An isoleucine in a loop rich in glycine is the landmark of this site on a YrhA family protein from Hymenobacter. The binder is an 85-residue helical miniprotein. All structures and outcomes here come from modelling, and none has been checked in the laboratory.

Target sequence: MNSTIQHLLAAVLLDQTEAKEPQQAALPKAEQEAFGHRVAQLFEYALPLSYLDILGQTDGLDCNGVVLYASRLYTKNERFSLQGFVEANILLRGYQPNRYFLYFAESGMDFYRHNLQTGKFEISARIGGTVFDSFETAEELFTQVLNHILGKYGEEEDDDK

Starting binder: MLTKEEAIKKLDRALQIAKEIGVKNLTREQRKELSDIGVKVGLWIIFNPDELDKEIKEKIKEFLELLSEANGGRIDEEFKEYLKK

Co-folded model of the target and the binder:
Amino acid sequence: MNSTIQHLLAAVLLDQTEAKEPQQAALPKAEQEAFGHRVAQLFEYALPLSYLDILGQTDGLDCNGVVLYASRLYTKNERFSLQGFVEANILLRGYQPNRYFLYFAESGMDFYRHNLQTGKFEISARIGGTVFDSFETAEELFTQVLNHILGKYGEEEDDDK
Amino acid sequence: MLTKEEAIKKLDRALQIAKEIGVKNLTREQRKELSDIGVKVGLWIIFNPDELDKEIKEKIKEFLELLSEANGGRIDEEFKEYLKK
Repeated sequence: MNSTIQHLLAAVLLDQTEAKEPQQAALPKAEQEAFGHRVAQLFEYALPLSYLDILGQTDGLDCNGVVLYASRLYTKNERFSLQGFVEANILLRGYQPNRYFLYFAESGMDFYRHNLQTGKFEISARIGGTVFDSFETAEELFTQVLNHILGKYGEEEDDDK
Repeated sequence: MLTKEEAIKKLDRALQIAKEIGVKNLTREQRKELSDIGVKVGLWIIFNPDELDKEIKEKIKEFLELLSEANGGRIDEEFKEYLKK
């Protein structure tokens, strides 16, 4: 697993513990493989290893208003559920313009997605669709998902200027 | 999927929280509630564009400004302009 992601994920899991929030169980390797095969069948898409590595520590996240989709939909009660990758993408891609994307995470403000036309990973406005950030790698996208969970917005981009 | 009435109630709830407490004073639970409202209202907007009357558009605009302030100042300016029509 990428060392930056490993460090940030540990901080997110600690934050959940300190807030006494439920944590998802680690997704076993056999289930990661089955999930990857299902996604390949449904979407003709190979899941990024960095995504599967995160799921191998925690099968999805719902933390600080950011949801990283799990390997399946979890429904614990009417007040708590955790959205699955397949379920989210079937729903969102029901709106035809969204069929050019695969979505990995969301918040009330952002989508975190792979643009299949350009090959770029993107953070976009949920309401409106403007692209806020674009990356070459899945690792960069998931780094920002974890940063946003931790309340860190935009600092690395500003440092380049 | 929300109904139109439920979407309006969610928007009103979000705006009430922000007005009473201030965006900079939101608790962890309130931040999660606002994010959940954004997810549900956002889905409703995508699938129900014909139900966006002027009153609802104004509420959505105020909500986007609220979310922007809560999440690093980013906002879709072109969509915000669309909501004024």

That isoleucine is the target's I127, and the binder's I45, L64 and F79 gather around it. Swaps are always in the binder, and each variant is compared with the baseline, the best design so far.

## Position 79

What happens with F79L? The swap is predicted to be deleterious. In helix 4, F79 lies against the target's I127 and G128, whereas leucine finds no lasting partner. The binder's nearby D76 also loses its hydrogen bonds to the target backbone at G129 and T130. The smaller side chain probably supports this loop less well.

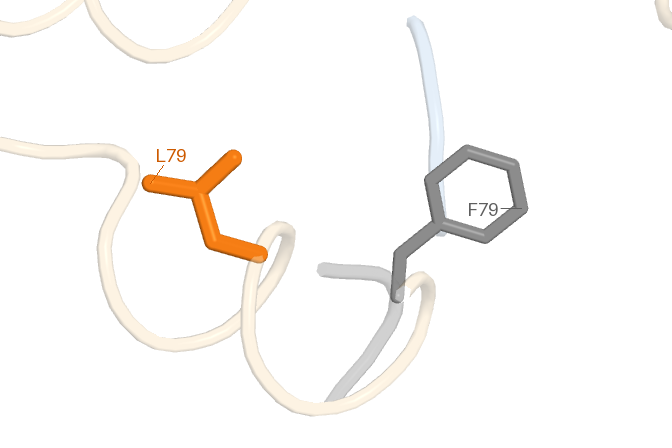
F79L, with the old binder overlaid on the new pose and no target residue near enough to draw; close-ups show old side chains in gray, new ones in orange and target residues in blue. Only one of the repeated predictions is pictured each time, with dashes for its possible hydrogen bonds; a bond that most other predictions lack is treated as absent in the text.

## Positions 38 and 76

How do G38E and D76H fare together? They are predicted to be strongly deleterious, and the binder cannot be placed reliably. G38 in helix 2 grazes the target's G108, R126 and I127, while the loop residue D76 hydrogen-bonds to G129 and T130. Glutamate may crowd the first spot, or histidine may disrupt the second.

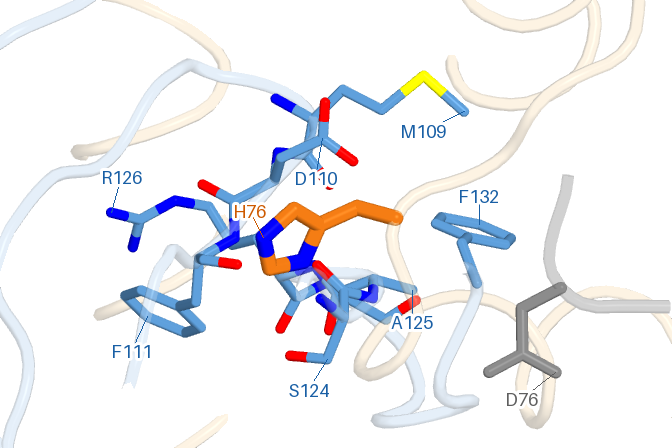
D76H, overlaid on the earlier pose, with target residues including A125, R126, I127 and F132.

## Positions 39 and 46

What do V39R and I46M do in helix 2? This pair is predicted to be beneficial and becomes the baseline. R39 keeps valine's contacts with the target's E106 and R126 and adds S107. I46 met only the target's Y95, but flexible M46 also reaches L92 and F111. Elsewhere, the binder's R74 trades contact with Y153 for a salt bridge to D133. Longer side chains plausibly cover more surface, though neither swap can be credited alone.

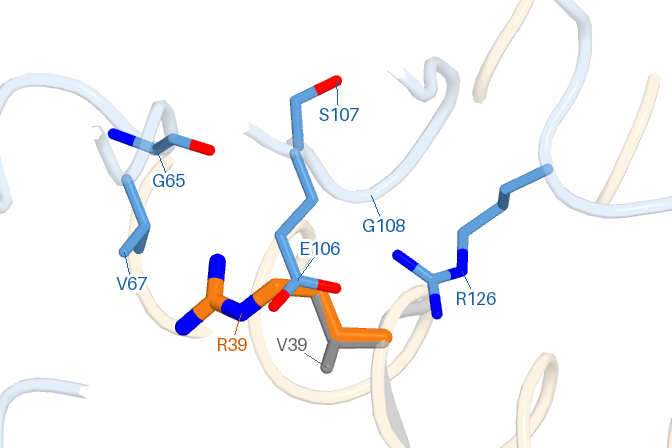
V39R among target residues including E106, S107 and R126.

## Positions 64 and 67

How does helix 3 take L64F and L67V? The predicted effect is deleterious. F64 keeps the target's I127 and adds M109, but the shorter V67 holds only M109, where leucine also reached G108. The binder's D76 loses its backbone bond to T130. Shifting hydrophobic bulk between these positions may spoil the fit.

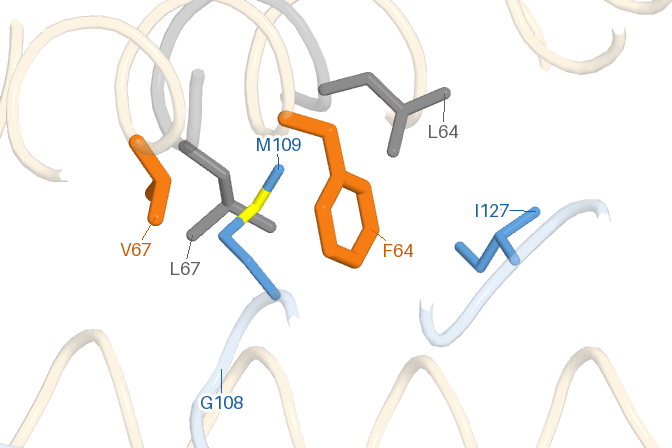
L64F and L67V beside the target's G108, M109 and I127.

## Positions 35 and 70

What follows from S35T with A70G? The combination is predicted to be deleterious, so the baseline stays. S35 in helix 2 hydrogen-bonds to the target backbone at G65 and G108. Threonine still touches G65 but makes neither bond, perhaps because its methyl group misaligns the hydroxyl. G70 gives up alanine's faint contact with the target's Y153 and may loosen helix 3.

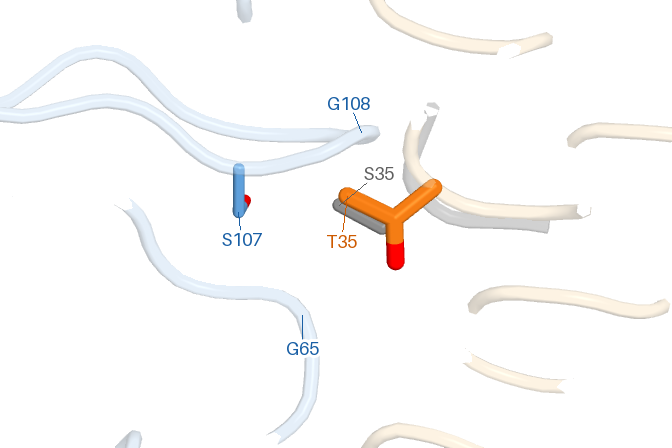
S35T beside the target's G65, S107 and G108.

## Positions 28 and 31

Can glutamine replace two arginines in helix 2, as R28Q and R31Q? Doing so is predicted to be deleterious. R28 forms salt bridges with the target's D15 and E21, rests on A19 and hydrogen-bonds to N64. Shorter, neutral Q28 only skims E21 and N64, and Q31 loses a marginal contact with N64. Position 28 gives up more, making it the likelier cause.

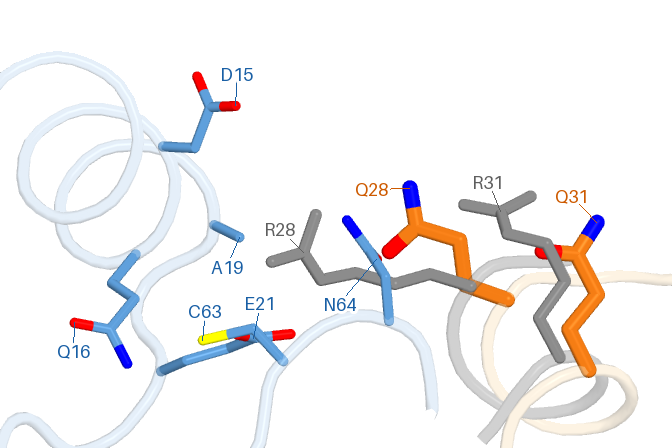
R28Q and R31Q near target residues including D15, E21 and N64.

## Tyrosine at 28

What about R28Y alone? This swap is predicted to be beneficial, and it is carried forward. The salt bridges go, but the ring lies against the target's E21 and N64, and Y28 hydrogen-bonds to the N64 backbone. The binder's R31 gains a bond to N64 too. Positive charge is apparently dispensable when a large side chain can both pack and bond here.

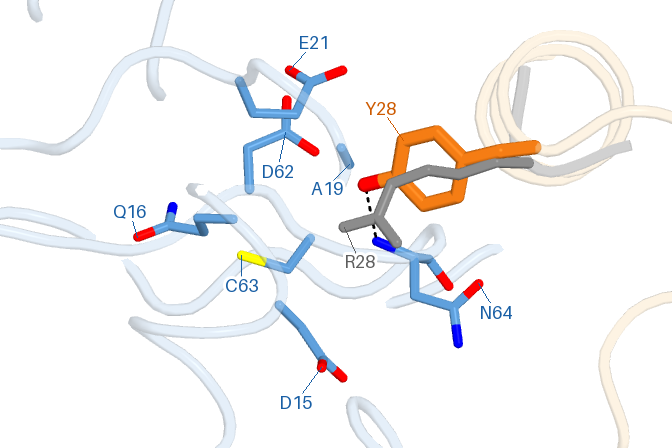
R28Y with target residues including D15, E21 and N64.

## Positions 38 and 60

How do G38L and I60Y perform? The prediction is strongly deleterious, with no dependable binding arrangement. Both add bulk where the binder lightly touches the target's I127, from helices 2 and 3 respectively. Both variants that enlarge G38 lose their placement, suggesting a lack of room, although each carries a second swap.

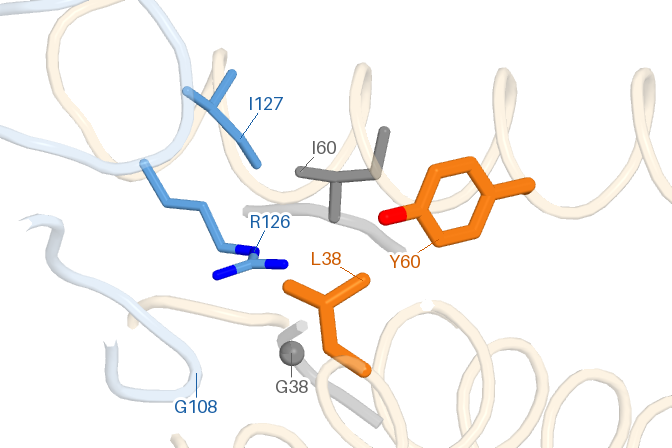
G38L and I60Y with the target's G108, R126 and I127.

## Positions 28, 71 and 79

What comes of combining Y28R, N71F and F79Y? Together they are predicted to be beneficial, and all three enter the baseline. R28 regains its salt bridges to the target's D15 and E21. In helix 3, F71 brushes the target's Y153, as asparagine did, and now N64 as well. Y79 keeps an aromatic ring on I127 and G128.

The binder's E29 also no longer sits near the like-charged E21 of the target. The contacts do not reveal which swap matters most, so this does not show that arginine beats tyrosine at 28.

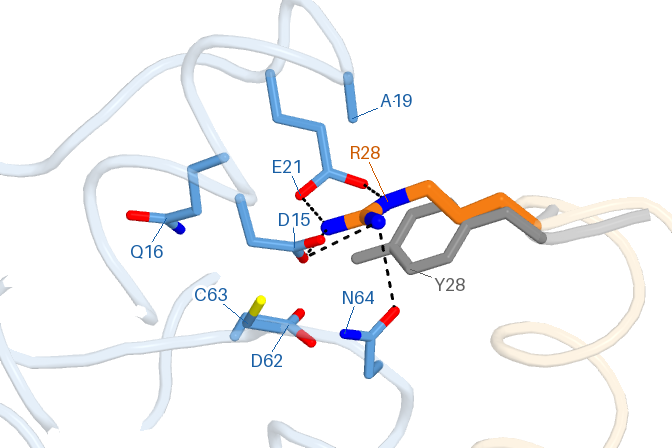
Y28R near target residues including D15, A19, E21 and N64.

## Threonine at 28

Where does R28T lead? It is predicted to be deleterious. Threonine retains only a glancing contact with the target's E21, and the binder's K32 loses its salt bridge to D62. A short, branched side chain probably cannot span the gap. R31 bonds to the target's N64 again, so that bond alone is unlikely to explain tyrosine's earlier gain.

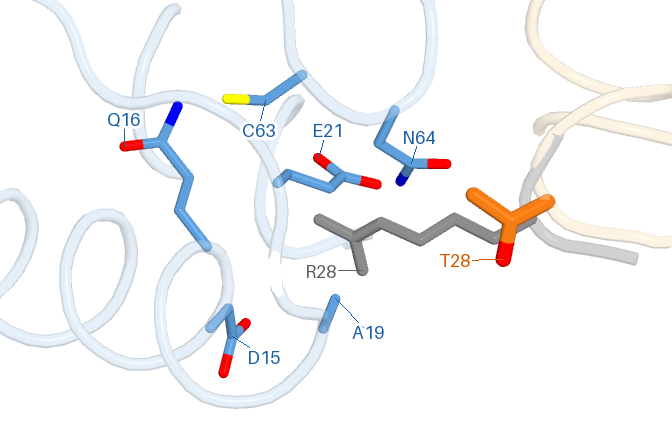
R28T with target residues including D15, E21 and N64.

## Positions 67, 74 and 79

What is the effect of L67P, R74Q and Y79F? The trio is predicted to be strongly deleterious. P67 loses leucine's contact with the target's M109, Q74 loses arginine's packing on F132 and salt bridge to D133, and F79 leaves I127 and G128. Phenylalanine packed well here in earlier designs, so its departure may be secondary. Proline, which lacks a backbone NH, could distort helix 3 and displace what follows.

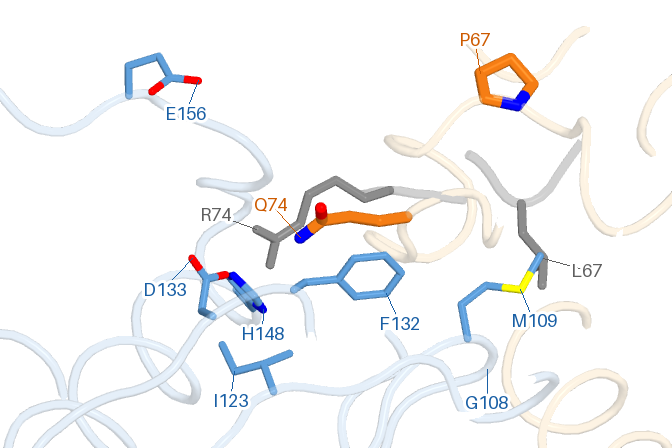
R74Q and L67P with target residues including M109, F132 and D133.

## Positions 60, 75 and 76

How does the binder respond to I60T, I75L and D76V? The outcome is predicted to be deleterious. T60 grazes the target's I127 just as isoleucine did, while L75 stays near M109 but loses F132. The largest change is at 76, where valine has no carboxylate to accept hydrogen bonds from the target's G129 and T130, and makes no stable contact. The binder's Y79 shifts from G128 toward M109 and A125, apparently without making up the loss.

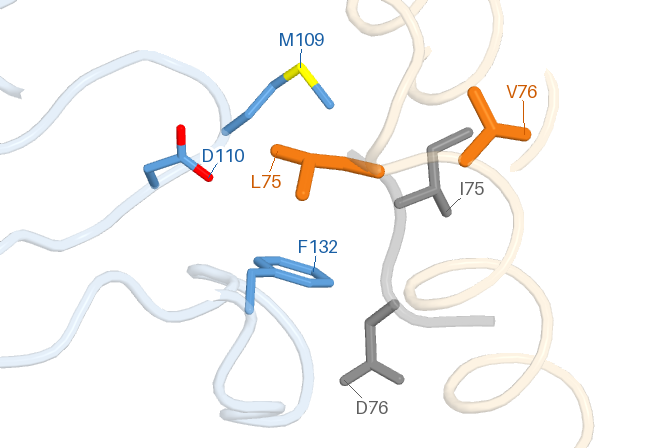
D76V and I75L, with the old binder overlaid on the new pose, near the target's M109, D110 and F132.

## Positions 10, 31 and 44

Do K10Y, R31K and W44F change the picture? They are predicted to be neutral, and are not kept. None of these positions in helices 1 and 2 holds a persistent target contact before or after, which probably explains the tolerance. The binder's F71 settles against the target's Y153, with no clear benefit.

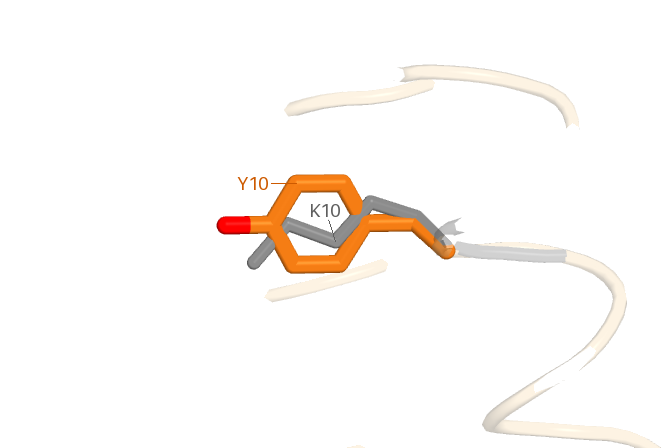
K10Y, with no target residue near enough to draw.

## Asparagine at 28

How does R28N compare? A deleterious effect is predicted. Asparagine keeps none of arginine's contacts with the target's D15, A19, E21 and N64, although the binder's R31 again bonds to N64. As with threonine, a polar group seems of little use without enough reach.

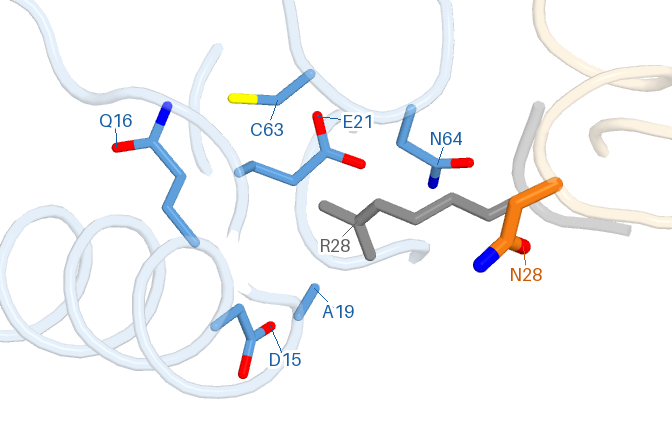
R28N near target residues including D15, E21 and N64.

## Positions 35 and 79

What do S35D and Y79H bring? These swaps are predicted to be strongly deleterious. D35 keeps a hydrogen bond to the target's G108 backbone but loses the one to G65; unlike serine, a carboxylate cannot donate such bonds. H79 exchanges packing on the target's I127 and G128 for a bond to the I127 backbone, and the binder's D76 loses part of its grip. A charge in a tight spot and a smaller, more polar ring could both contribute.

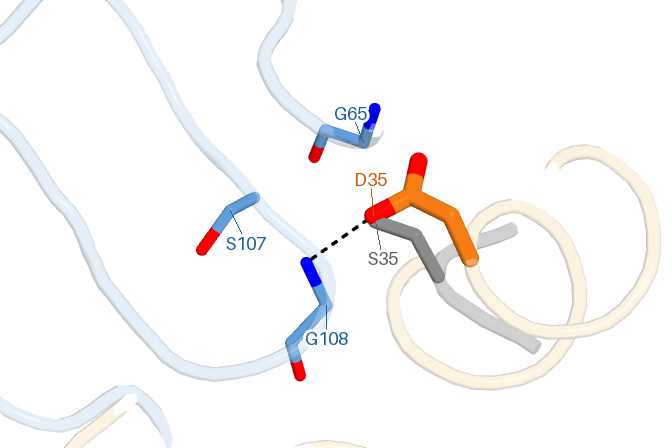
S35D beside the target's G65, S107 and G108.

## Positions 28, 42 and 45

How does helix 2 handle R28G, G42S and I45F? The set is predicted to be strongly deleterious. G28 loses all of arginine's contacts, and glycine tends to destabilize helices. S42 packs against the target's R126 and I127, which glycine only skimmed, and hydrogen-bonds to R126. F45 stays on I127. Losing R28 is a plausible cost, but crowding around I127 may add to it.

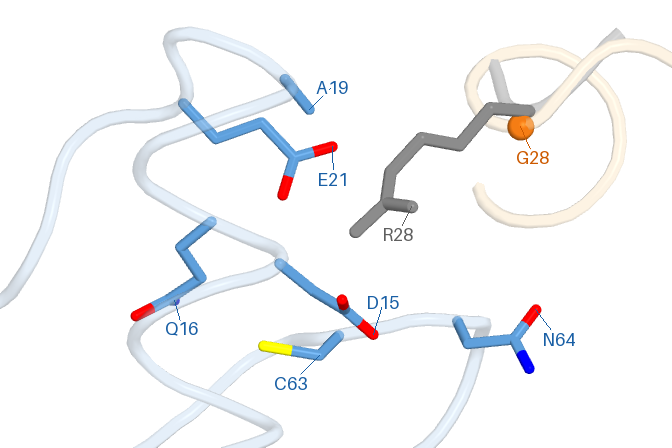
R28G with target residues including D15, A19, E21 and N64.

## Position 75

What does I75M do on its own? It is predicted to be deleterious. The loop isoleucine lightly touches the target's M109 and F132, and methionine keeps only M109. The binder's S68 and Y82 gain contacts, but D76 loses its packing on the target's G128 and its backbone bond to T130. Branched isoleucine may help hold its neighbor in position.

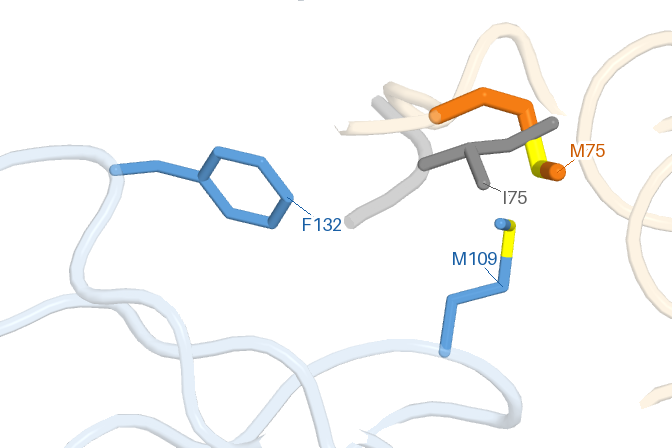
I75M beside the target's M109 and F132.

## What this target wants

The best design carries V39R, I46M, N71F and F79Y, with arginine restored at 28. It is predicted to be a large improvement on the start, with a confidently modelled interface.

Final binder: MLTKEEAIKKLDRALQIAKEIGVKNLTREQRKELSDIGRKVGLWIMFNPDELDKEIKEKIKEFLELLSEAFGGRIDEEYKEYLKK

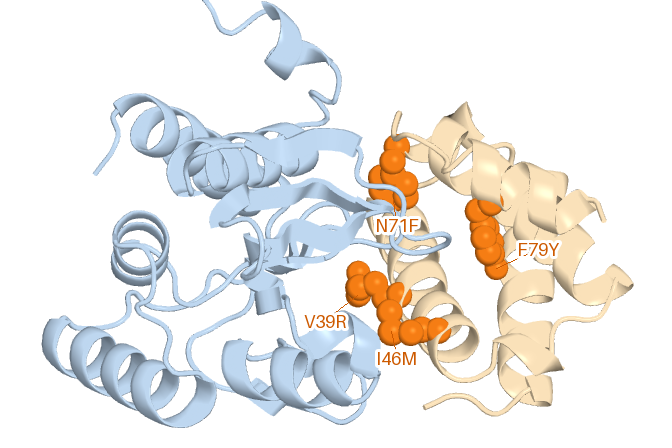
The final complex, with the target in pale blue, the binder in pale orange and side chains that differ from the start as orange spheres.

Along the binder's helix 2, the predictions favor a large side chain at 28, arginine or tyrosine, that reaches the target's E21 and N64. They favor serine at 35 for backbone hydrogen bonds, and the pairing of R39 along E106 and R126 with M46 against L92, Y95 and F111.

Around the target's M109 and I127, they favor keeping the binder's I45, L64 and L67, with tyrosine or phenylalanine at 79. In the binder's loop, R74 pairs with the target's D133, I75 appears to give support, and D76 bonds to G129 and T130.

The predictions argue against short side chains at 28, leucine at 79 and methionine at 75. On the evidence of combined swaps only, they also discourage bulk at 38, proline at 67, and replacing S35 or D76.